A glutamate, next to a proline at the start of a helix, marks the centre of this site on 2-hydroxychromene-2-carboxylate isomerase from Alphaproteobacteria. The binder was a helical miniprotein of 63 residues.

Target: MNPIEFWFDFSSGYAFFAAQEIDALSSRVGRAVLWRPYMLGTAYKVTGARGLSSTPLKRDYARRDWARIAEPRGLSFHLPPEHPRVALAATRAFYWIETQNPDAASGFAKRIFEGYFSEGLDTSSPEAVAAFALEFGCKPEDLLAGIMDPVIKARTTELAEDAVARGVFGSPFFLVDGEPFWGWDRMGMMEDWIGAAGCQPLFSSARLSRTMRRGWPS

Starting binder: GLTPKQKKKIEILEKVAEMLKEVHKKFIKDLKEMGVDPKEVEFIKANFSNSKRQSLLKIYKKL

Structure prediction before any mutation:
Amino acid sequence: MNPIEFWFDFSSGYAFFAAQEIDALSSRVGRAVLWRPYMLGTAYKVTGARGLSSTPLKRDYARRDWARIAEPRGLSFHLPPEHPRVALAATRAFYWIETQNPDAASGFAKRIFEGYFSEGLDTSSPEAVAAFALEFGCKPEDLLAGIMDPVIKARTTELAEDAVARGVFGSPFFLVDGEPFWGWDRMGMMEDWIGAAGCQPLFSSARLSRTMRRGWPS
Amino acid sequence: GLTPKQKKKIEILEKVAEMLKEVHKKFIKDLKEMGVDPKEVEFIKANFSNSKRQSLLKIYKKL
């Protein structure tokens, strides 16, 4: 079975919430998760969109919505003063960690999310990101070199551009068997879609028709 | 004063800080090539100075 592709920008508040839930979803559906951080600005060059935190009115709504998602879940959620940060260093660090130890990659991504949204980590700083290297079995100087490695730079760019060419435009954004799901609030729908192979067609058809009329988060 | 062992740790941290200057130069170049807003590039550049002090302190405390 192919993995669920989890595309996200480390600066995305909704992606932080998706990261809290995706492993439980993976276990329930028996599908691995391929963690794919990317710079959401890559998609914005194609769509002409702006980030929620850079868009008047939507900025205030998003901050309110993130707070009310976090509170009942007991999550520590505190935006850094200069949110959103350009998470290039954290993104490159992820792909370097993946080359060294693929099994550590998702744990590294979760640590970056926790650092940024709960502890004030500067995800744009190569040295702030490299400070986590020992937790993941590598030297800080090696992770710093990895962030600046031309091969990692090219891979990070190519993966983002290929994802956008395949229709990825948001964060979190999921691909499973070619089916796209955009947003934290689509994870339940994605789970139902994956399970539909074992479900009666009537349920699947009726449910999909009703959910298609719902509005889009932005 | 500092002990000889503490002085050696500070010397190592200063060498790491010099290496980071080259990393920061290359990283700023990459941000500009990606088309990151010049205001954000300058903000990130200014934060390198603050991150440099924090990173040196963290390294010193761990050693």
């Amino acid at each position: 079975m192919n993995p669920i592709e989890f595309w996200f920008d480390f600066s995305s508040g909704y992606a932080f919430f998706a990261a809290q839930e995706i492993d439980a979803l993976s276990s329930r559906v028996g599908r691995a998760v391929l963690w794919r951080p990317y710079m959401l600005g890559t998609a914005y060059k194609v769509t002409g969109a702006r980030g929620l935190s850079s868009t008047p009115l939507k900025r205030d709504y998003a901050r309110r919505d993130w707070a009310r998602i976090a509170e009942p879940r007991g999550l520590s959620f505190h935006l850094p003063p200069e949110h959103p940060r350009v998470a290039l260093a954290a993104t490159r660090a992820f792909y370097w960690i993946e080359t060294q130890n693929p099994d550590a990659a998702s744990g590294f991504a979760k640590r970056i999310f926790e650092g940024y949204f709960s502890e004030g980590l500067d995800t744009s700083s190569p040295e702030a990101v490299a400070a986590f290297a020992l937790e993941f079995g590598c030297k800080p100087e090696d992770l710093l070199a990895g962030i600046m490695d031309p091969v990692i730079k090219a891979r990070t760019t190519e993966l983002a551009e290929d994802a956008v060419a395949r229709g990825v435009f948001g964060s979190p954004f999921f691909l499973v068997d070619g089916e796209p799901f955009w947003g934290w609030d689509r994870m339940g729908m994605m789970e139902d879609w994956i399970g539909a192979a074992g479900c009666q067609p009537l349920f699947s058809s009726a449910r999909l028709s009703r959910t298609m009329r719902r509005g889009w988060p932005s | 004063g500092l002990t000889p062992k503490q002085k050696k740790k500070i010397e190592i941290l200063e060498k790491v800080a010099e290496m980071l200057k080259e990393v920061h130069k290359k990283f700023i170049k990459d941000l500009k090539e990606m088309g990151v807003d010049p205001k954000e590039v300058e903000f990130i550049k200014a934060n390198f100075s603050n991150s440099k002090r924090q990173s040196l302190l963290k390294i010193y405390k761990k050693l």

That glutamate, Glu127, touched both binder helices. The first helix ran along the target's greasy Leu144, Pro126, Met148 and Leu88, passing its positively charged Arg92 and Lys153. The second lay against the target loops carrying Arg85 and Ser124.

All structures and binding changes here were computed, not measured. Each step mutated the parent, the best binder so far.

Step 1, K15R+K26E, made predicted binding much stronger. In the first helix, Glu26 kept the old lysine's contact with the target's Met148 and added a salt bridge to its Lys153, which the binder's Glu33 gave up. Position 15 had no steady contact before or after. Removing a positive charge near a target lysine plausibly helped, though neither mutation was tested alone. Both were carried forward.

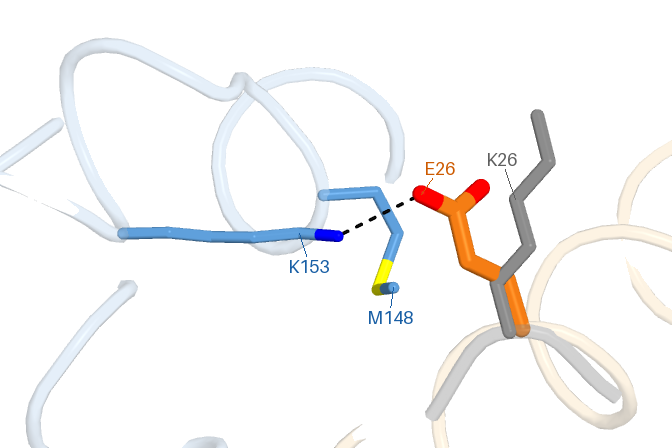
K26E beside Met148 and Lys153, with the old side chain gray, the new one orange and target residues blue. Here and below, any dashes link polar atoms that lie close in one sampled model; the discussion ignores those that don't recur across predictions.

In step 2, D30E+I44V was predicted to impair binding. The longer Glu30 still bridged to the target's Arg92 and Lys153 but no longer packed against the arginine. In the second helix, the smaller Val44 only grazed the target's Ser124, where isoleucine had rested. Either change could have loosened the fit, and the parent stayed.

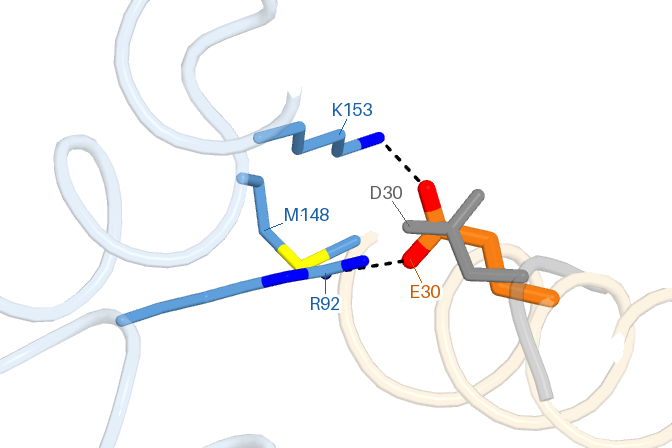
D30E with the target's Arg92, Met148 and Lys153.

L56I, step 3, left predicted binding essentially unchanged and was not kept. Like leucine, this second-helix isoleucine lay against the target's Glu127, Pro140 and Leu144. It lost a backbone hydrogen bond to Glu127 but reached the target's Ala130, apparently an even trade.

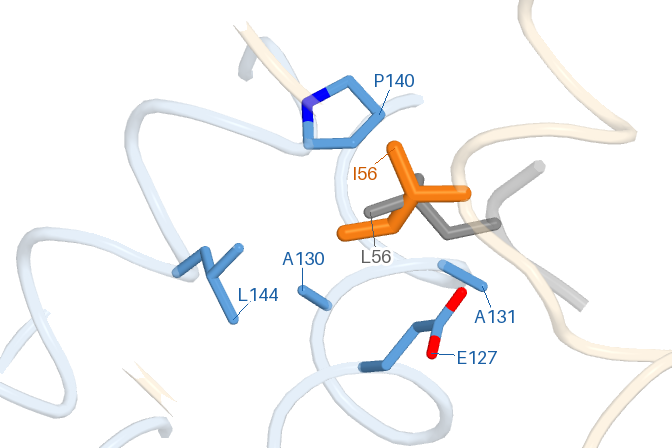
L56I among the target's Glu127, Ala130, Pro140 and Leu144.

Predicted binding was weaker with step 4, E26Q+M34V. Neutral Gln26 still touched the target's Met148 but lost the salt bridge to Lys153. At the end of the first helix, Val34 kept a backbone hydrogen bond to the target's Lys45 but fell short of its Leu88. Either loss could explain why the pair was dropped.

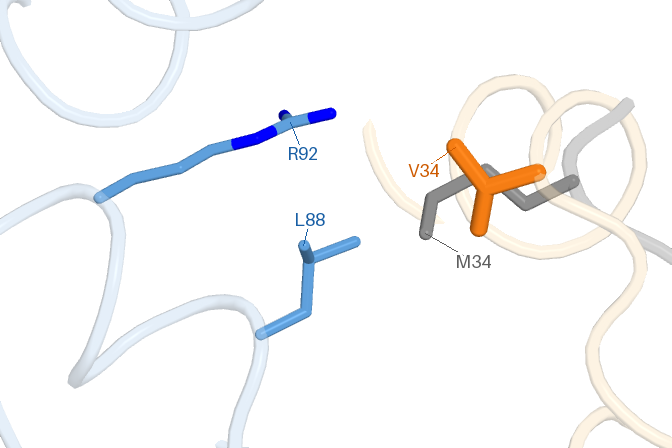
M34V near the target's Leu88 and Arg92.

Step 5, E40K, made little difference to predicted binding, so the parent stood. Early in the second helix, Glu40 had formed a salt bridge with the target's Arg85. Lysine instead hydrogen-bonded to the backbone of the target's Pro84 and still leaned on its Val86, perhaps compensating for the lost bridge.

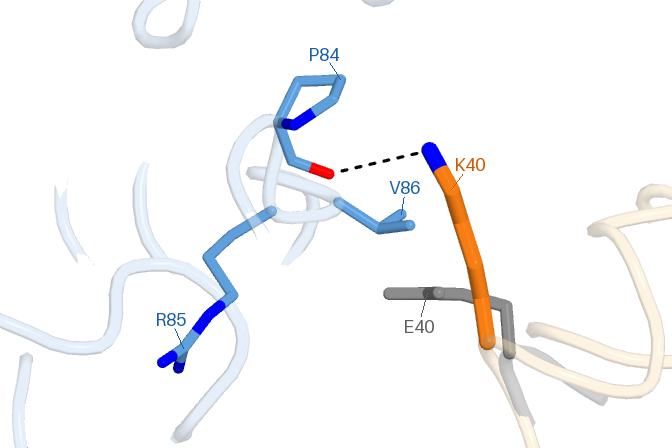
E40K beside the target's Pro84, Arg85 and Val86.

With L31S+L56F in step 6, predicted binding was much weaker. Small, polar Ser31 largely lost leucine's hydrophobic contact with the target's Leu88. Bulky Phe56 reached the target's Ala130 and Ala131 but lost Leu144 and the backbone bond to Glu127. Their effects could not be separated, and both were discarded.

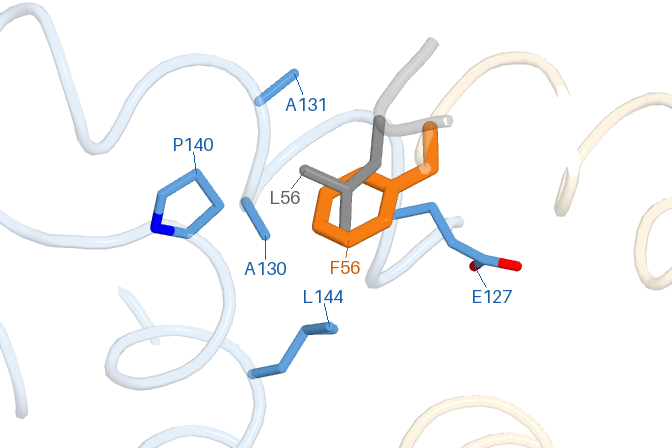
L56F among the target's Glu127, Ala130, Ala131, Pro140 and Leu144.

M34K was predicted to impair binding in step 7 and was set aside. Lysine still touched the target's Leu88, but exchanged the backbone bond to Lys45 for a hydrogen bond to the target's Thr157. A charged tip may suit this greasy spot less well than methionine does.

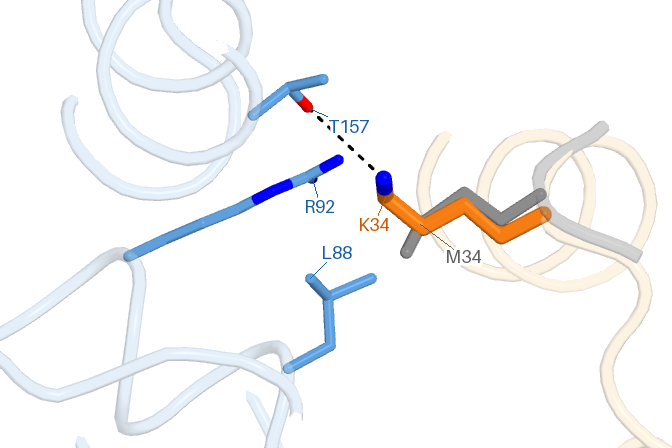
M34K with the target's Leu88, Arg92 and Thr157.

Step 8, I44H, gave weaker predicted binding and was not retained. Histidine kept isoleucine's contact with the target's Ser124 and even hydrogen-bonded to it. However, the binder's Leu31 and Phe48 came away from the target's Leu88 and Pro126, suggesting that the ring disturbed the surrounding fit.

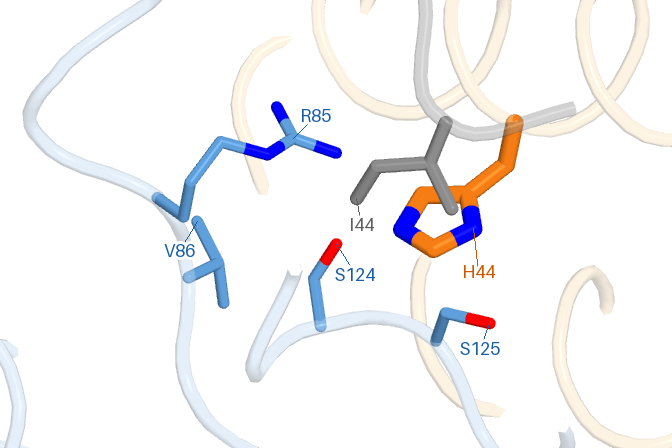
I44H near the target's Arg85, Val86, Ser124 and Ser125.

Predicted binding held about level with D30H in step 9, leaving the parent in place. Aspartate's salt bridges to the target's Arg92 and Lys153 disappeared, but histidine hydrogen-bonded to Arg92 and packed against Leu88 and Lys153. The binder's Glu26 also picked up a bridge to Arg92, possibly offsetting the loss.

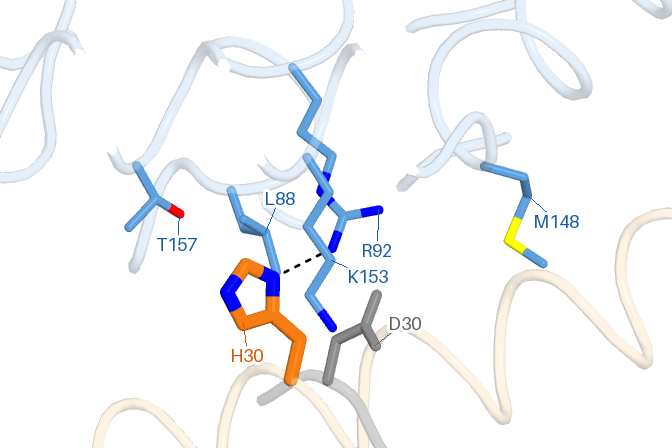
D30H with the target's Leu88, Arg92 and Lys153.

Step 10, F27S, was predicted to improve binding greatly and became the parent. In the first helix, phenylalanine had pressed against the target's Leu88, Ala89, Pro126, Ile147 and Met148, whereas serine just brushed Pro126. Meanwhile the binder's His24 gained a hydrogen bond to the target's Glu127, and its Ser51 gained one to Ser125. Losing so much hydrophobic contact usually hurts, but the ring may have kept the helices from settling against the target.

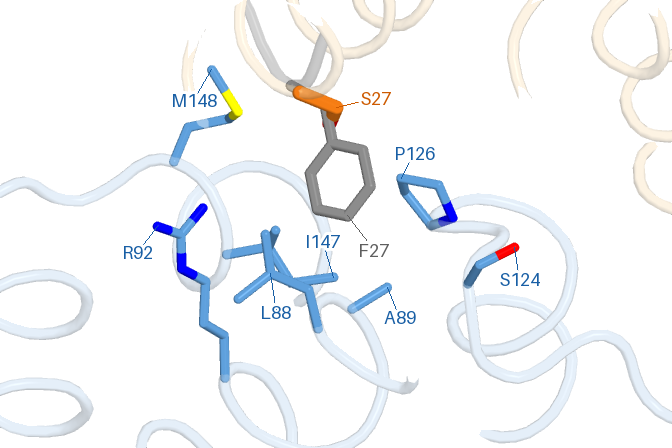
F27S amid the target's Leu88, Ala89, Pro126, Ile147 and Met148.

In step 11, N47D+I59L made predicted binding much weaker and was rejected. Both sat in the second helix. Asn47 had hydrogen-bonded to the target's Asp122, while Asp47 found no steady partner. Leu59 kept isoleucine's contacts with the target's Ala131 and Pro140. Repulsion between the aspartates was the likelier cause, although it was not isolated.

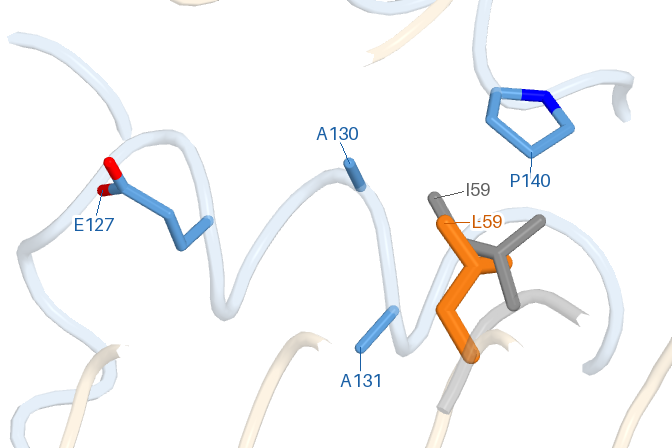
I59L near the target's Ala131 and Pro140.

F48L, step 12, was predicted to impair binding, and phenylalanine stayed. Both side chains only skimmed the target's Glu127, so direct contacts explained little. The binder's nearby Ile44 and Ser51 lost their hold on the target's Ser124 and Ser125, hinting that the ring helped position the second helix.

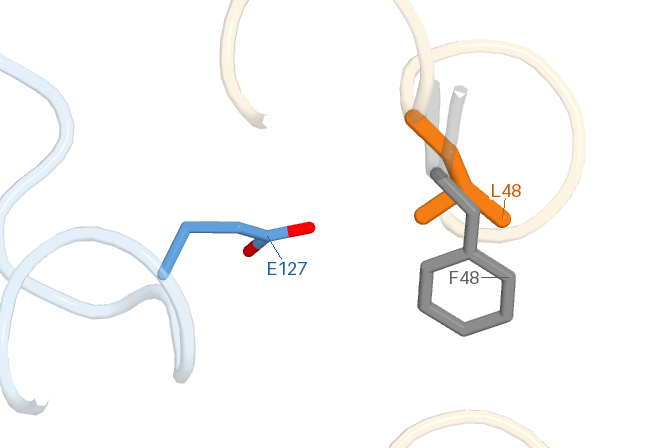
F48L beside the target's Glu127.

Step 13 combined M19K+F48L, and predicted binding was weaker. In the first helix, Lys19 kept methionine's contacts with the target's Glu141, Leu144 and Ala145. Leu48 now touched the target's Ser125, but the binder's Ser51 and Lys52 lost their hydrogen bonds to Glu127. Since F48L had been unfavorable alone, the lysine's role was unclear. Neither was kept.

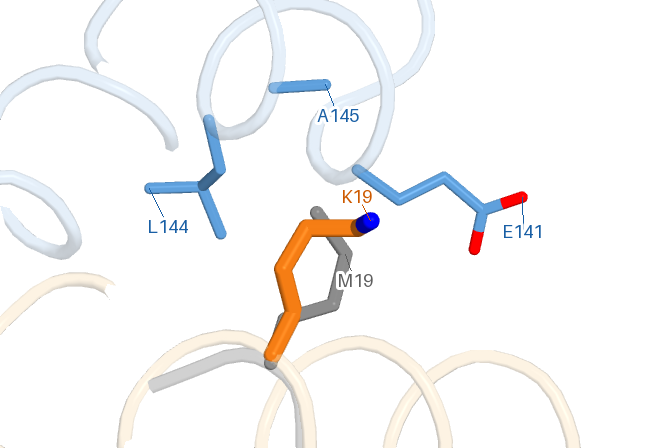
M19K against the target's Glu141, Leu144 and Ala145.

Predicted binding was far weaker with E40I in step 14, which was discarded. Isoleucine lost the salt bridge to the target's Arg85 and most of the contact with its Val86. Lysine had been tolerated here in the earlier parent, so reach and a polar tip probably mattered more than negative charge.

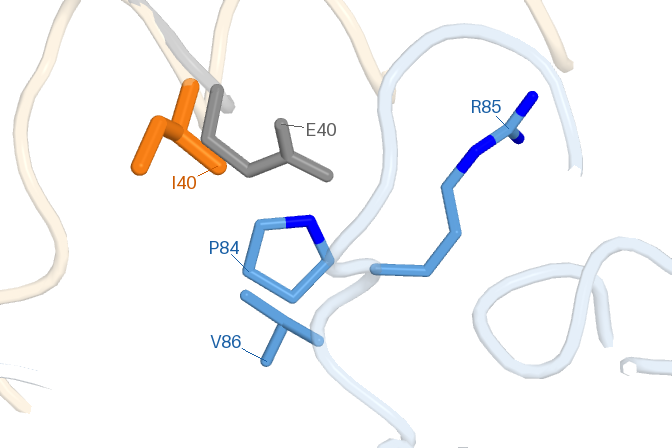
E40I beside the target's Pro84, Arg85 and Val86.

A17R, step 15, was predicted to impair binding and went no further. Neither residue at this first-helix position touched the target steadily. The binder's His24 and Asn47 lost their hydrogen bonds to the target's Glu127 and Asp122, but the contacts did not reveal why.

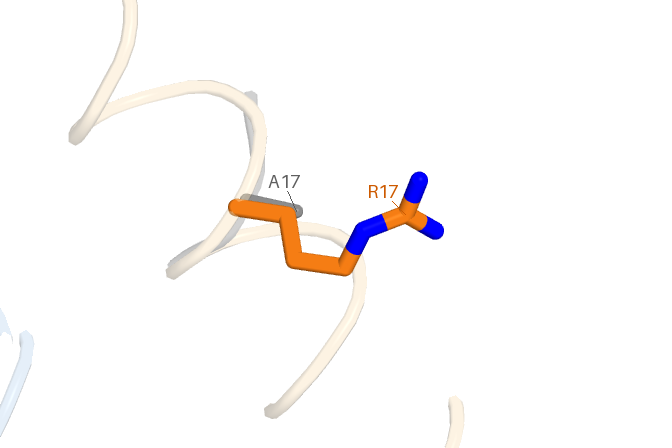
A17R, with no target residue close enough to draw.

Step 16, M34Q, made predicted binding much weaker, so methionine remained. Glutamine preserved both the backbone bond to the target's Lys45 and the contact with its Leu88, while the binder's His24 and Asn47 again lost their hydrogen bonds. The local contacts did not explain so large a drop, though a polar amide may sit poorly against leucine.

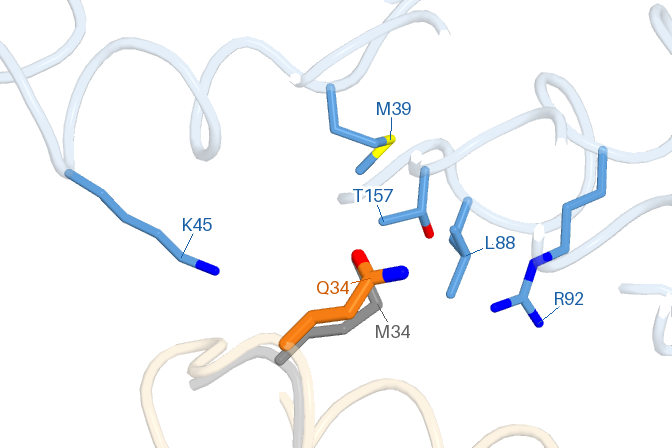
M34Q among the target's Met39, Lys45, Leu88 and Arg92.

In step 17, F48L+K58L gave weaker predicted binding and was not adopted. Late in the second helix, Leu58 packed against the target's Ala131, which lysine had hardly reached. Leu48 touched the target's Ser125, but the binder's Asn47 and Ser51 lost their bonds to Asp122 and Ser125. Any benefit from Leu58 apparently failed to offset F48L.

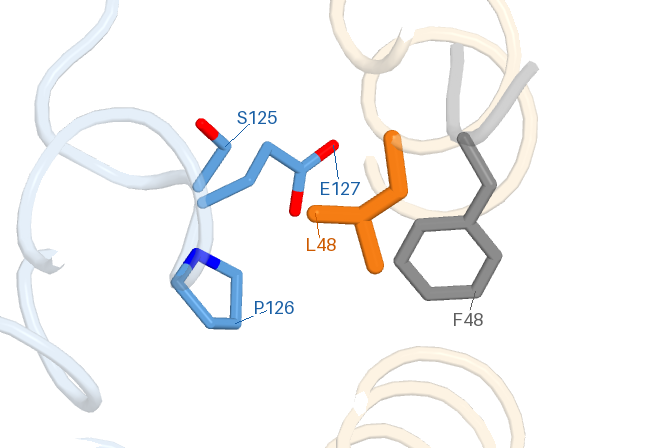
F48L near the target's Ser125, Pro126 and Glu127.

The best design overall was the one from step 10, carrying K15R+K26E+F27S, with much stronger predicted binding than the start. In its confidently modelled interface, the binder's Arg15 also formed a salt bridge with the target's Glu141.

Final binder: GLTPKQKKKIEILERVAEMLKEVHKESIKDLKEMGVDPKEVEFIKANFSNSKRQSLLKIYKKL

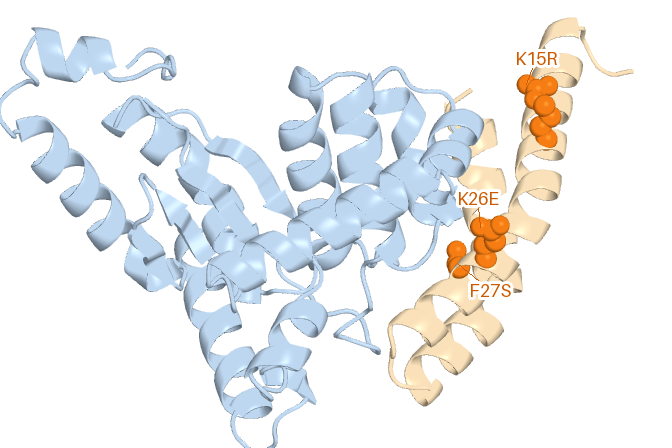
The final complex, target pale blue and binder pale orange, with side chains that differ from the start as orange spheres.

Along the binder's first helix, the predictions favored hydrophobic side chains on the target's greasy surface: Met19 and Leu20 on Leu144, Val23 on Pro126 and Met148, and Leu31 and especially Met34 on Leu88. Position 27 was the exception, doing far better with a small serine than with phenylalanine. Facing the target's Arg92 and Lys153, the favored binder residues were Glu26 and Asp30, although histidine served about as well at 30.

Near the centre, the predictions favored a hydrogen-bond network, with the binder's His24, Asn47 and Ser51 meeting the target's Glu127, Asp122 and Ser125. The second helix also did best with a long, polar-tipped residue at 40, isoleucine at 44, phenylalanine at 48, and leucine or isoleucine at 56. They argued against lysine or glutamine at 34, isoleucine at 40, histidine at 44, leucine at 48, arginine at 17 and, less certainly, an acid facing the target's Asp122.